# Side-chain swaps in a nanobody against a PIN domain protein

The starting design is a nanobody (VHH) that sits with all three CDR loops against a largely helical face of a PIN domain-containing protein from Synechococcales. Every structure and binding outcome here is a computed estimate, and nothing has been measured.

Target: MERKRLVLDANILIRGCFGRRVRAVLADHADQADFFVAQAAFSEASRYVADLAGRRGLDAAVCTEALHSLLSIVQVVDDELLEHARDEALARIRDPEDWPTLALSLQLECAVWTEDQDFFGTGVATWTCATVERYLRG

Starting nanobody: EVKLVESGGGLVQPGGSLRLSCAASGSILSLLDVGWYRQTPGKQRDLVADILFDGSIYYGDSVKGRFTISRDNTKNTVYLQMNSLKPEDTAVYYCYGRKRITRGYWGQGTQVTVSS

Modelled complex:
């Protein structure tokens, strides 16, 4: 059986830090699927986690550890790998800040896991938390 | 794109109660956090309470035990129930939501005045 590929955006990665749904999906499908995130999206998630820890008086080290624990399943892809798809991604995406995630999807020829409709109409398939397991199982 | 609209502010006596509402248009499911800030003239906006996408809640120290935040996903609305109000709670209250670290949405603000 050919392994499925899925690119996560920063929002989904952050949800994996603080909720159970994303983390459970990753764990349940790690043996049959490959999960990826752009370096820029991981950096964005790191900044969000640090900001939230500061705003809520949480232990920043604990929150950072939660984010990094996802890397046992999710592979970070360096920005250098994305350069060949950069111009195409920028031409398709509504929010320029999402170009690295779209470029990674284009480069790997796989879908994006996101709650954000900014990826709609870009020519790549999208899956939400509510729908992603239909893709992964099926 | 999300738009946030507050309501429920007004004038109330010390010890009284108010309930603020924040109605979202667009998809509240895309927000990582949503909550309430307040601001008095000449000061920065202070976090009052927020709720994450997973339902976890935070309260500022000055409002713990008196204020309750809740979210109704079917109505795309966040509420702030304010009890045992004090003159120090007088402020403009803003609803705030954030889709990503660089993209946040503010409501217009609603005035709460607690007057003895």

Numbering runs sequentially along each chain, not by an antibody scheme, and residues are the binder's unless marked as the target's. In CDR1, Leu32 and Asp33 meet target Tyr48. CDR2 lies against target Phe18, Leu52 and Arg56, while Lys99, Arg100 and Arg103 in CDR3 reach into an acidic patch. Each step is compared with the reference, the best design so far.

1. Q: Which direction does predicted binding move with p.Asp33Glu and p.Arg98Met? A: Upward, and this variant becomes the reference. Glu33 keeps the hydrogen bond to target Tyr48 and the salt bridge to target Arg55. Met98 still rests on that tyrosine, giving up a salt bridge to target Asp51 but removing a positive charge beside target Arg55. Less repulsion may help, though neither swap is tested alone.

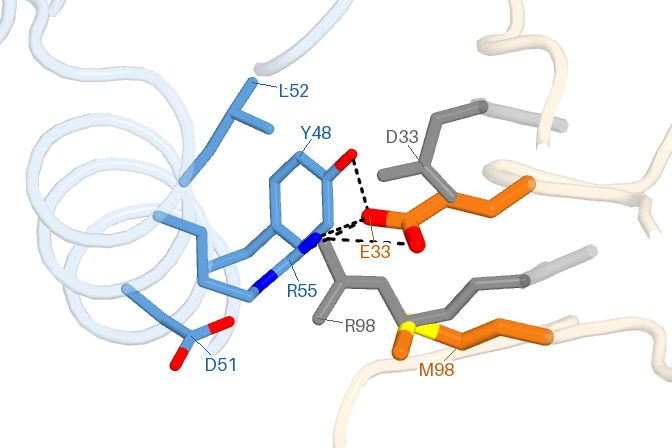
Swaps p.Asp33Glu and p.Arg98Met near target Tyr48 and Arg55, with old side chains gray, new ones orange and target residues blue. These views use one predicted model apiece and draw its polar contacts as dashes; the text follows the consensus of the predictions, so the two can differ.

2. Q: I'm deciding whether to order the variant with p.Leu52Phe, p.Ser56Asp, p.Tyr58Asn and p.Arg103Phe. Should it bind better or worse than the reference? A: Worse; predicted binding drops. Phe52 adds contact with target Phe18, and Asp56 pairs with target Arg56, but Asn58 only grazes that arginine. Phe103 forfeits salt bridges to target Asp95 and Glu97. The losses apparently outweigh the gains.

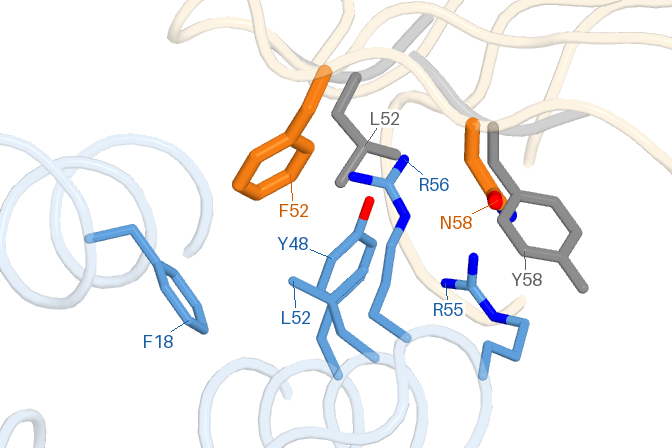
Swaps p.Leu52Phe and p.Tyr58Asn near target Phe18, Leu52 and Arg56.

3. Q: Could you tell me whether p.Glu33Gln is likely to hurt the interaction? A: Yes, it is predicted to hurt it badly. Glutamine is about the same size and hydrogen-bonds to target Tyr48 and Arg55, but it cannot form the salt bridge. This single swap suggests that the negative charge itself matters.

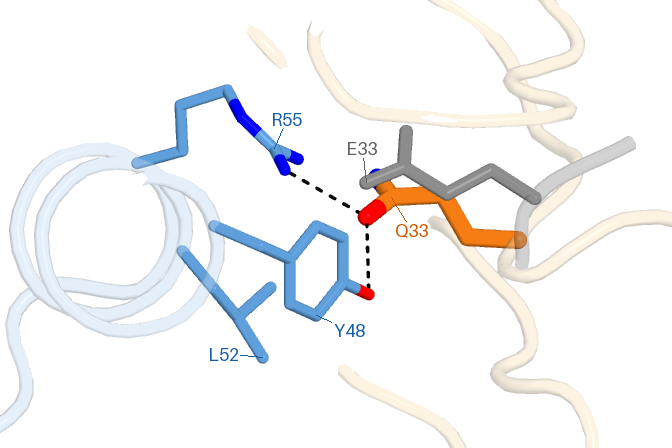
Swap p.Glu33Gln near target Tyr48 and Arg55.

4. Q: Does the variant with p.Leu52Trp and p.Ser56Asp hold onto the target as well as the reference? A: No, it is expected to hold on less well. Trp52 touches target Leu52 but loses target Arg56, which Tyr58 also leaves. Asp56 finds no steady partner. The bulky indole may disturb the packing around that arginine.

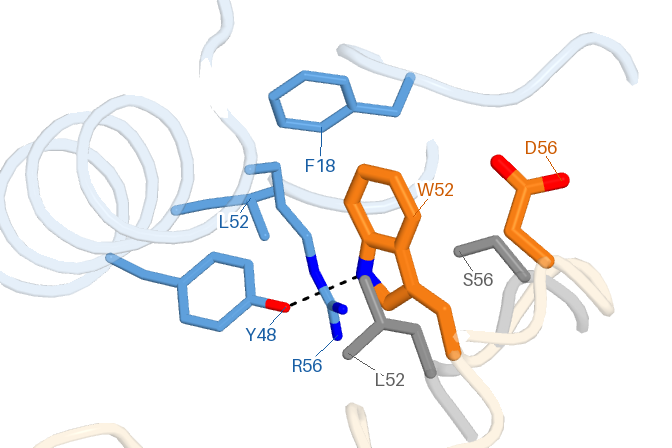
Swaps p.Leu52Trp and p.Ser56Asp near target Leu52 and Arg56.

5. Q: Could p.Leu32Phe, p.Asp50Tyr, p.Phe53Met and p.Arg100Phe cost the binder some grip? A: Yes, the modelled grip loosens greatly. The variant cannot be placed reliably, so its contacts are unknown. In the reference, Asp50 pairs with target Arg56, and Arg100 with target Glu44, Asp95 and Asp98. Uncharged rings cannot replace those salt bridges, which may contribute.

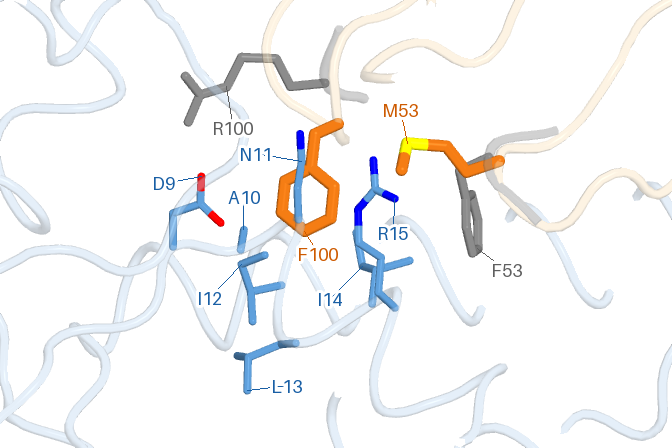
Swaps p.Arg100Phe and p.Phe53Met overlaid on the reference pose, with target Asn11, Ile14 and Arg15.

6. Q: What is the impact of p.Glu33Asn, p.Ile57Thr, p.Met98Arg and p.Lys99Arg on binding strength? A: Predicted strength decreases sharply, and no trustworthy pose emerges. One plausible cause is that target Arg55 loses its acidic partner at binder position 33 just as a positive charge returns at position 98.

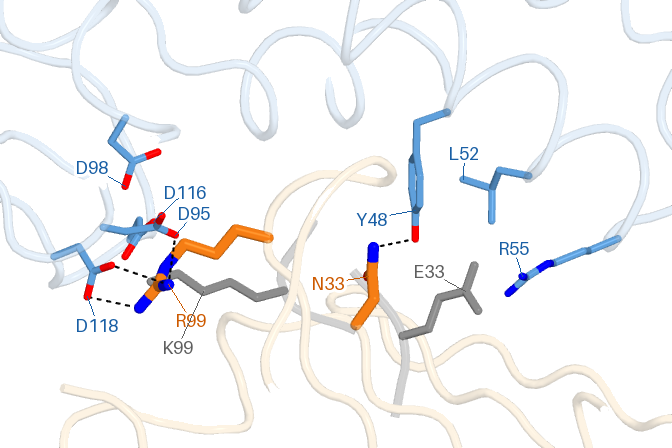
Swaps p.Lys99Arg and p.Glu33Asn with target Arg55, Asp116 and Asp118.

7. Q: Which way does modelled binding move with p.Arg100Pro? A: Steeply downward. Proline still touches target Glu44, but the salt bridges to target Glu44, Asp95 and Asp98 disappear. This acidic cluster seems to need a positive side chain, and proline's rigid ring may also strain CDR3.

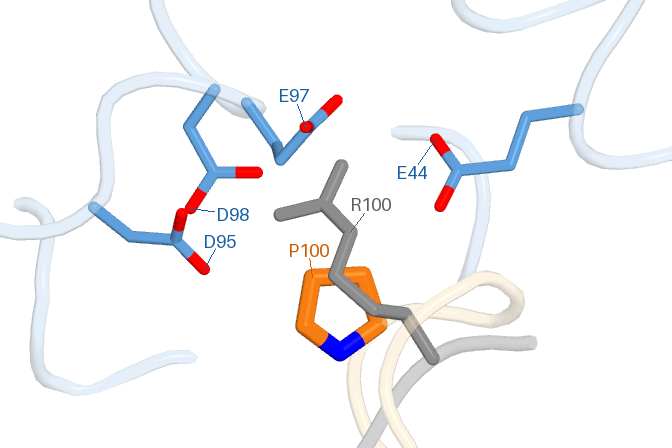
Swap p.Arg100Pro near target Glu44, Asp95 and Asp98.

8. Q: If I order the variant with p.Leu32Ile and p.Phe53Tyr, should I expect better or worse binding? A: Worse, by the prediction. Ile32 keeps leucine's partners. Phe53 lies against target Ile14, Arg15, Phe18 and Tyr48, whereas Tyr53 retains only the arginine. An added hydroxyl may fit poorly in this largely nonpolar spot.

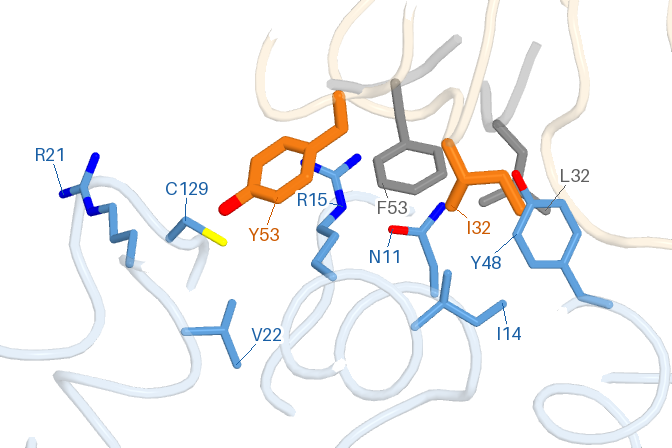
Swaps p.Leu32Ile and p.Phe53Tyr near target Ile14, Arg15 and Tyr48.

9. Q: Are p.Ile57Tyr and p.Arg103Asp likely to hurt the interaction? A: Yes, the computed interaction weakens. Position 57 makes no lasting contact either way. Asp103 loses the salt bridges to target Asp95 and Glu97 and puts a negative charge near the former, making the charge reversal the likelier cause.

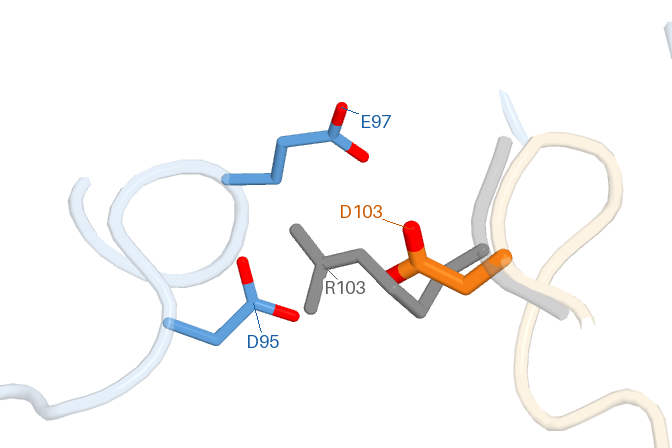
Swap p.Arg103Asp near target Asp95 and Glu97.

10. Q: Does the p.Leu32Tyr variant hold on as well as the reference? A: No, its predicted hold is weaker. Tyrosine keeps contact with target Asn11, Ile14 and Tyr48 and adds a hydrogen bond to target Glu44. However, hydrogen bonds from Ser30 to target Asn11 and from Thr102 to target Glu97 vanish. Making room for the ring may shift both loops.

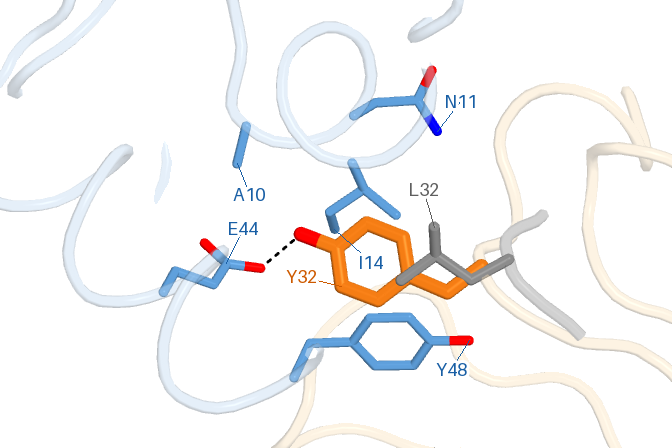
Swap p.Leu32Tyr near target Asn11, Glu44 and Tyr48.

11. Q: Could p.Leu29Glu cost the binder some grip? A: No, the predicted grip tightens, and this variant becomes the reference. Leu29 makes a backbone hydrogen bond to target Arg15, which Glu29 merely brushes, and Leu32 loses contact with target Asn11. The contacts do not explain the gain.

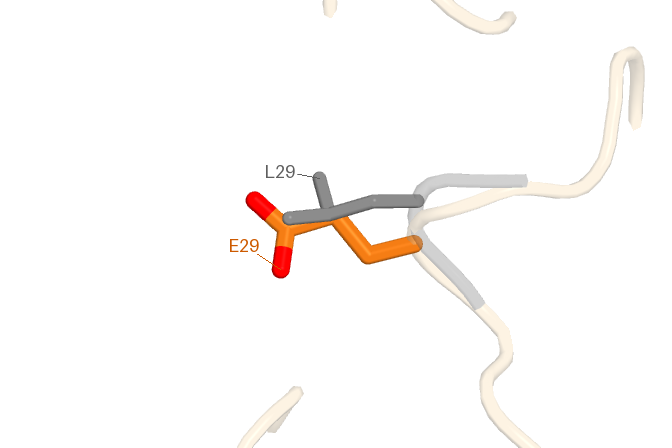
Swap p.Leu29Glu, with no target residue close enough to draw.

12. Q: How do p.Ser30Phe, p.Leu32Phe, p.Phe53Gly and p.Tyr58Phe affect binding strength? A: Computed strength decreases. Phe30 adds contact with target Asp116, Phe32 adds target Asn11 and Glu44, and Phe58 stays on target Arg56. Gly53 makes a backbone hydrogen bond to target Arg15 but has no side chain to cover target Ile14, Phe18 and Tyr48. Extra packing elsewhere may not compensate for that missing ring.

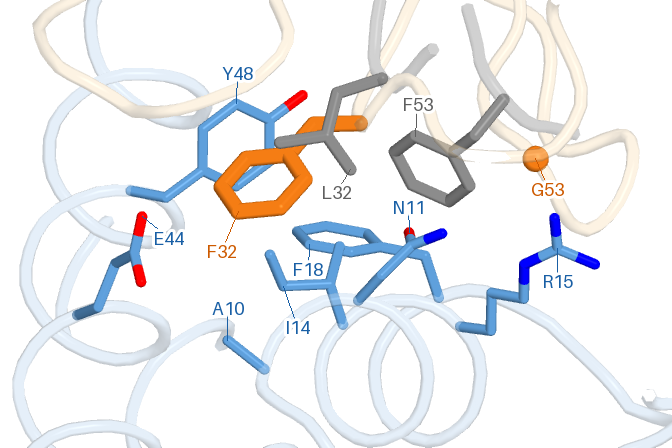
Swaps p.Leu32Phe and p.Phe53Gly near target Ile14, Phe18 and Tyr48.

13. Q: Which direction does predicted binding move with p.Ile101Pro and p.Arg103Tyr? A: Downward. Pro101 stays on target Tyr48 and trades target Asp51 for target Glu44. Tyr103 only skims target Asp95, so the lost arginine salt bridges are again a suspect, although proline may share the blame.

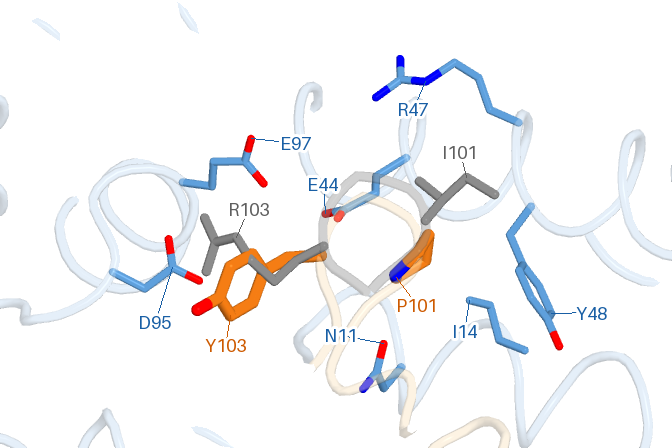
Swaps p.Ile101Pro and p.Arg103Tyr near target Glu44, Tyr48 and Asp95.

14. Q: I'm considering the variant with p.Asp54Asn, p.Ile57Thr, p.Lys99Leu and p.Ile101Phe. Should it bind better or worse? A: Better; predicted binding improves, and all four swaps enter the reference. Asn54 hydrogen-bonds to the backbone of target Phe18, which aspartate hardly touches, and Thr57 grazes target Arg56. Leu99 gives up salt bridges to target Asp95, Asp116 and Asp118, but leans on target Asp116 and makes a backbone hydrogen bond to target Asn11. Phe101 keeps target Tyr48 and Asp51 and extends to target Glu44 and Arg47. Broader packing on this helix may help, but no swap can be credited alone.

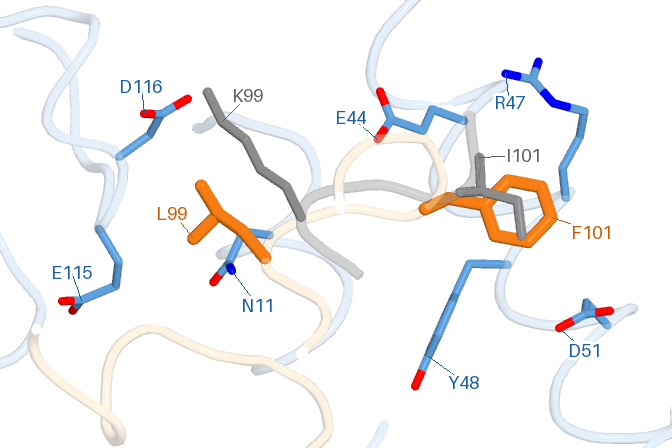
Swaps p.Ile101Phe and p.Lys99Leu near target Glu44, Arg47, Tyr48 and Asp116.

15. Q: Would you expect p.Ser30Lys and p.Glu33Leu to hurt the interaction? A: Yes, the predicted damage is large. Lys30 touches target Glu115 but loses the backbone hydrogen bond to target Asn11. Leu33 can neither hydrogen-bond to target Tyr48 nor pair with target Arg55. Given step 3, the missing charge is probably the main cost.

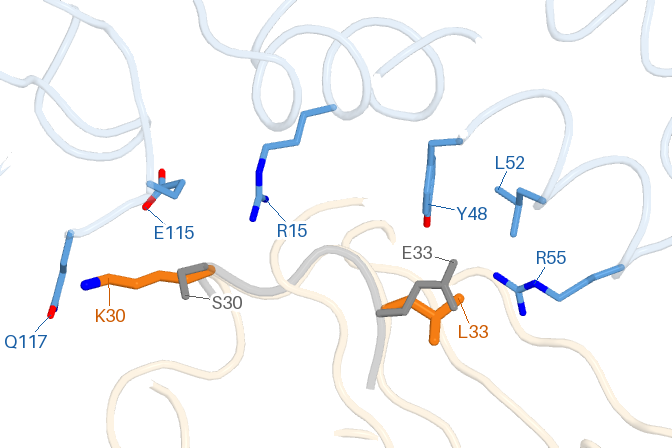
Swaps p.Ser30Lys and p.Glu33Leu near target Tyr48, Arg55 and Glu115.

16. Q: With p.Leu32Ser, p.Glu33Gly, p.Arg100Glu and p.Thr102Ser, does the binder hold on as well as before? A: No, its modelled hold is far weaker, and its placement is too uncertain to read contacts. The swaps remove Leu32's nonpolar bulk and Glu33's charge, and Glu100 would presumably repel the target acids that arginine attracts.

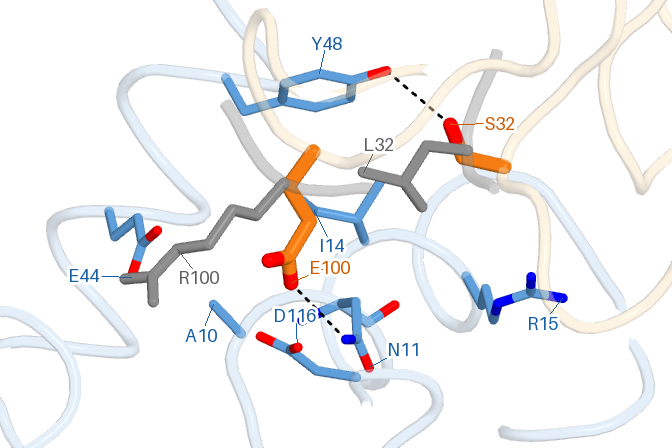
Swaps p.Arg100Glu and p.Leu32Ser with target Ile14, Glu44 and Tyr48.

17. Q: Could p.Ser30Asp and p.Leu52Ile cost any grip? A: Yes, the expected grip loosens. Ile52 keeps contact with target Leu52 and Arg56. Asp30 loses the backbone hydrogen bond to target Asn11 and brings its negative charge against target Glu115, which looks like the greater problem.

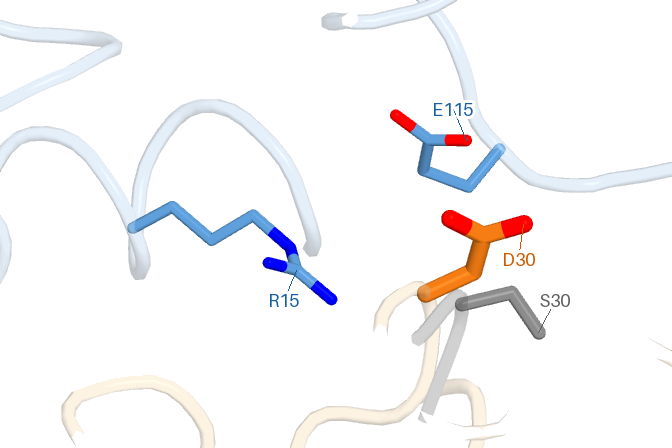
Swap p.Ser30Asp near target Arg15 and Glu115.

18. Q: What does p.Arg100Gly do to binding strength? A: Predicted strength decreases. Glycine scarcely reaches target Glu44 and Tyr48, and the arginine's salt bridges are gone. The drop is milder than with proline, perhaps because glycine is more flexible, though the two swaps are made in different references.

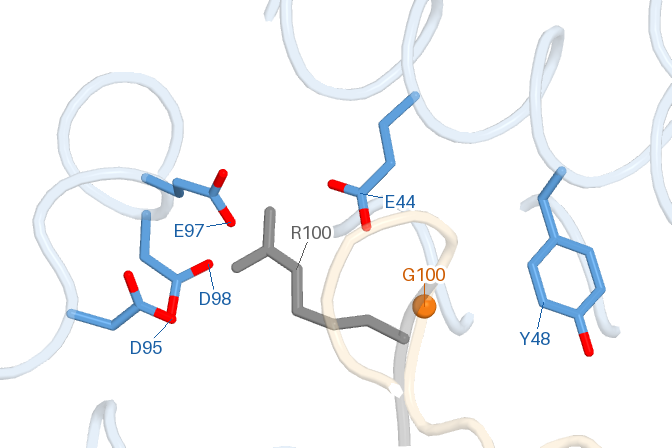
Swap p.Arg100Gly near target Glu44, Asp95 and Asp98.

The best design overall comes from step 14 and is predicted to bind far better than the start. It carries p.Leu29Glu, p.Asp33Glu, p.Asp54Asn, p.Ile57Thr, p.Arg98Met, p.Lys99Leu and p.Ile101Phe.

Final nanobody: EVKLVESGGGLVQPGGSLRLSCAASGSIESLLEVGWYRQTPGKQRDLVADILFNGSTYYGDSVKGRFTISRDNTKNTVYLQMNSLKPEDTAVYYCYGMLRFTRGYWGQGTQVTVSS

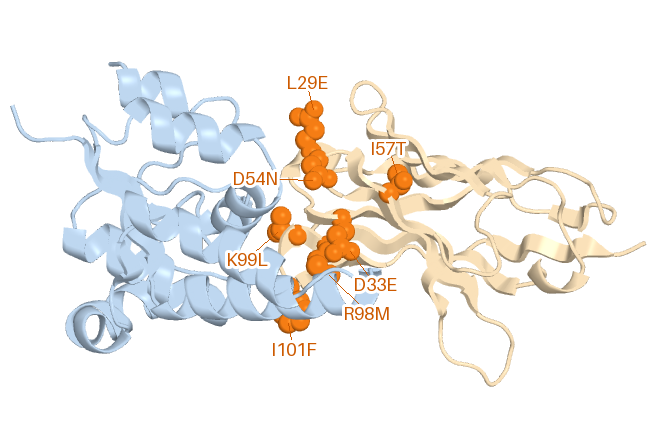
The final complex, with the target pale blue, the binder pale orange and side chains that differ from the start as orange spheres.

Against this target, the predictions favor charges matched to their local partners. The clearest cases are an acid at position 33, facing target Tyr48 and Arg55, and arginine at 100, among target Glu44, Asp95 and Asp98. Arg103 at the acidic patch and Asp50 beside target Arg55 and Arg56 fit the pattern, although they change only alongside other swaps.

Around those charges, the predictions favor well-fitted nonpolar side chains: Leu32 and Phe53 at target Ile14, Leu52 against the target's own Leu52, and Met98 and Phe101 on target Tyr48. Most of this evidence comes from combined swaps, which also show that position 99 can do without its charge. The predictions disfavor neutralizing positions 33 or 100, placing acids at 30 or 103, putting proline at 100 or 101, and crowding 32 or 52 with aromatic rings.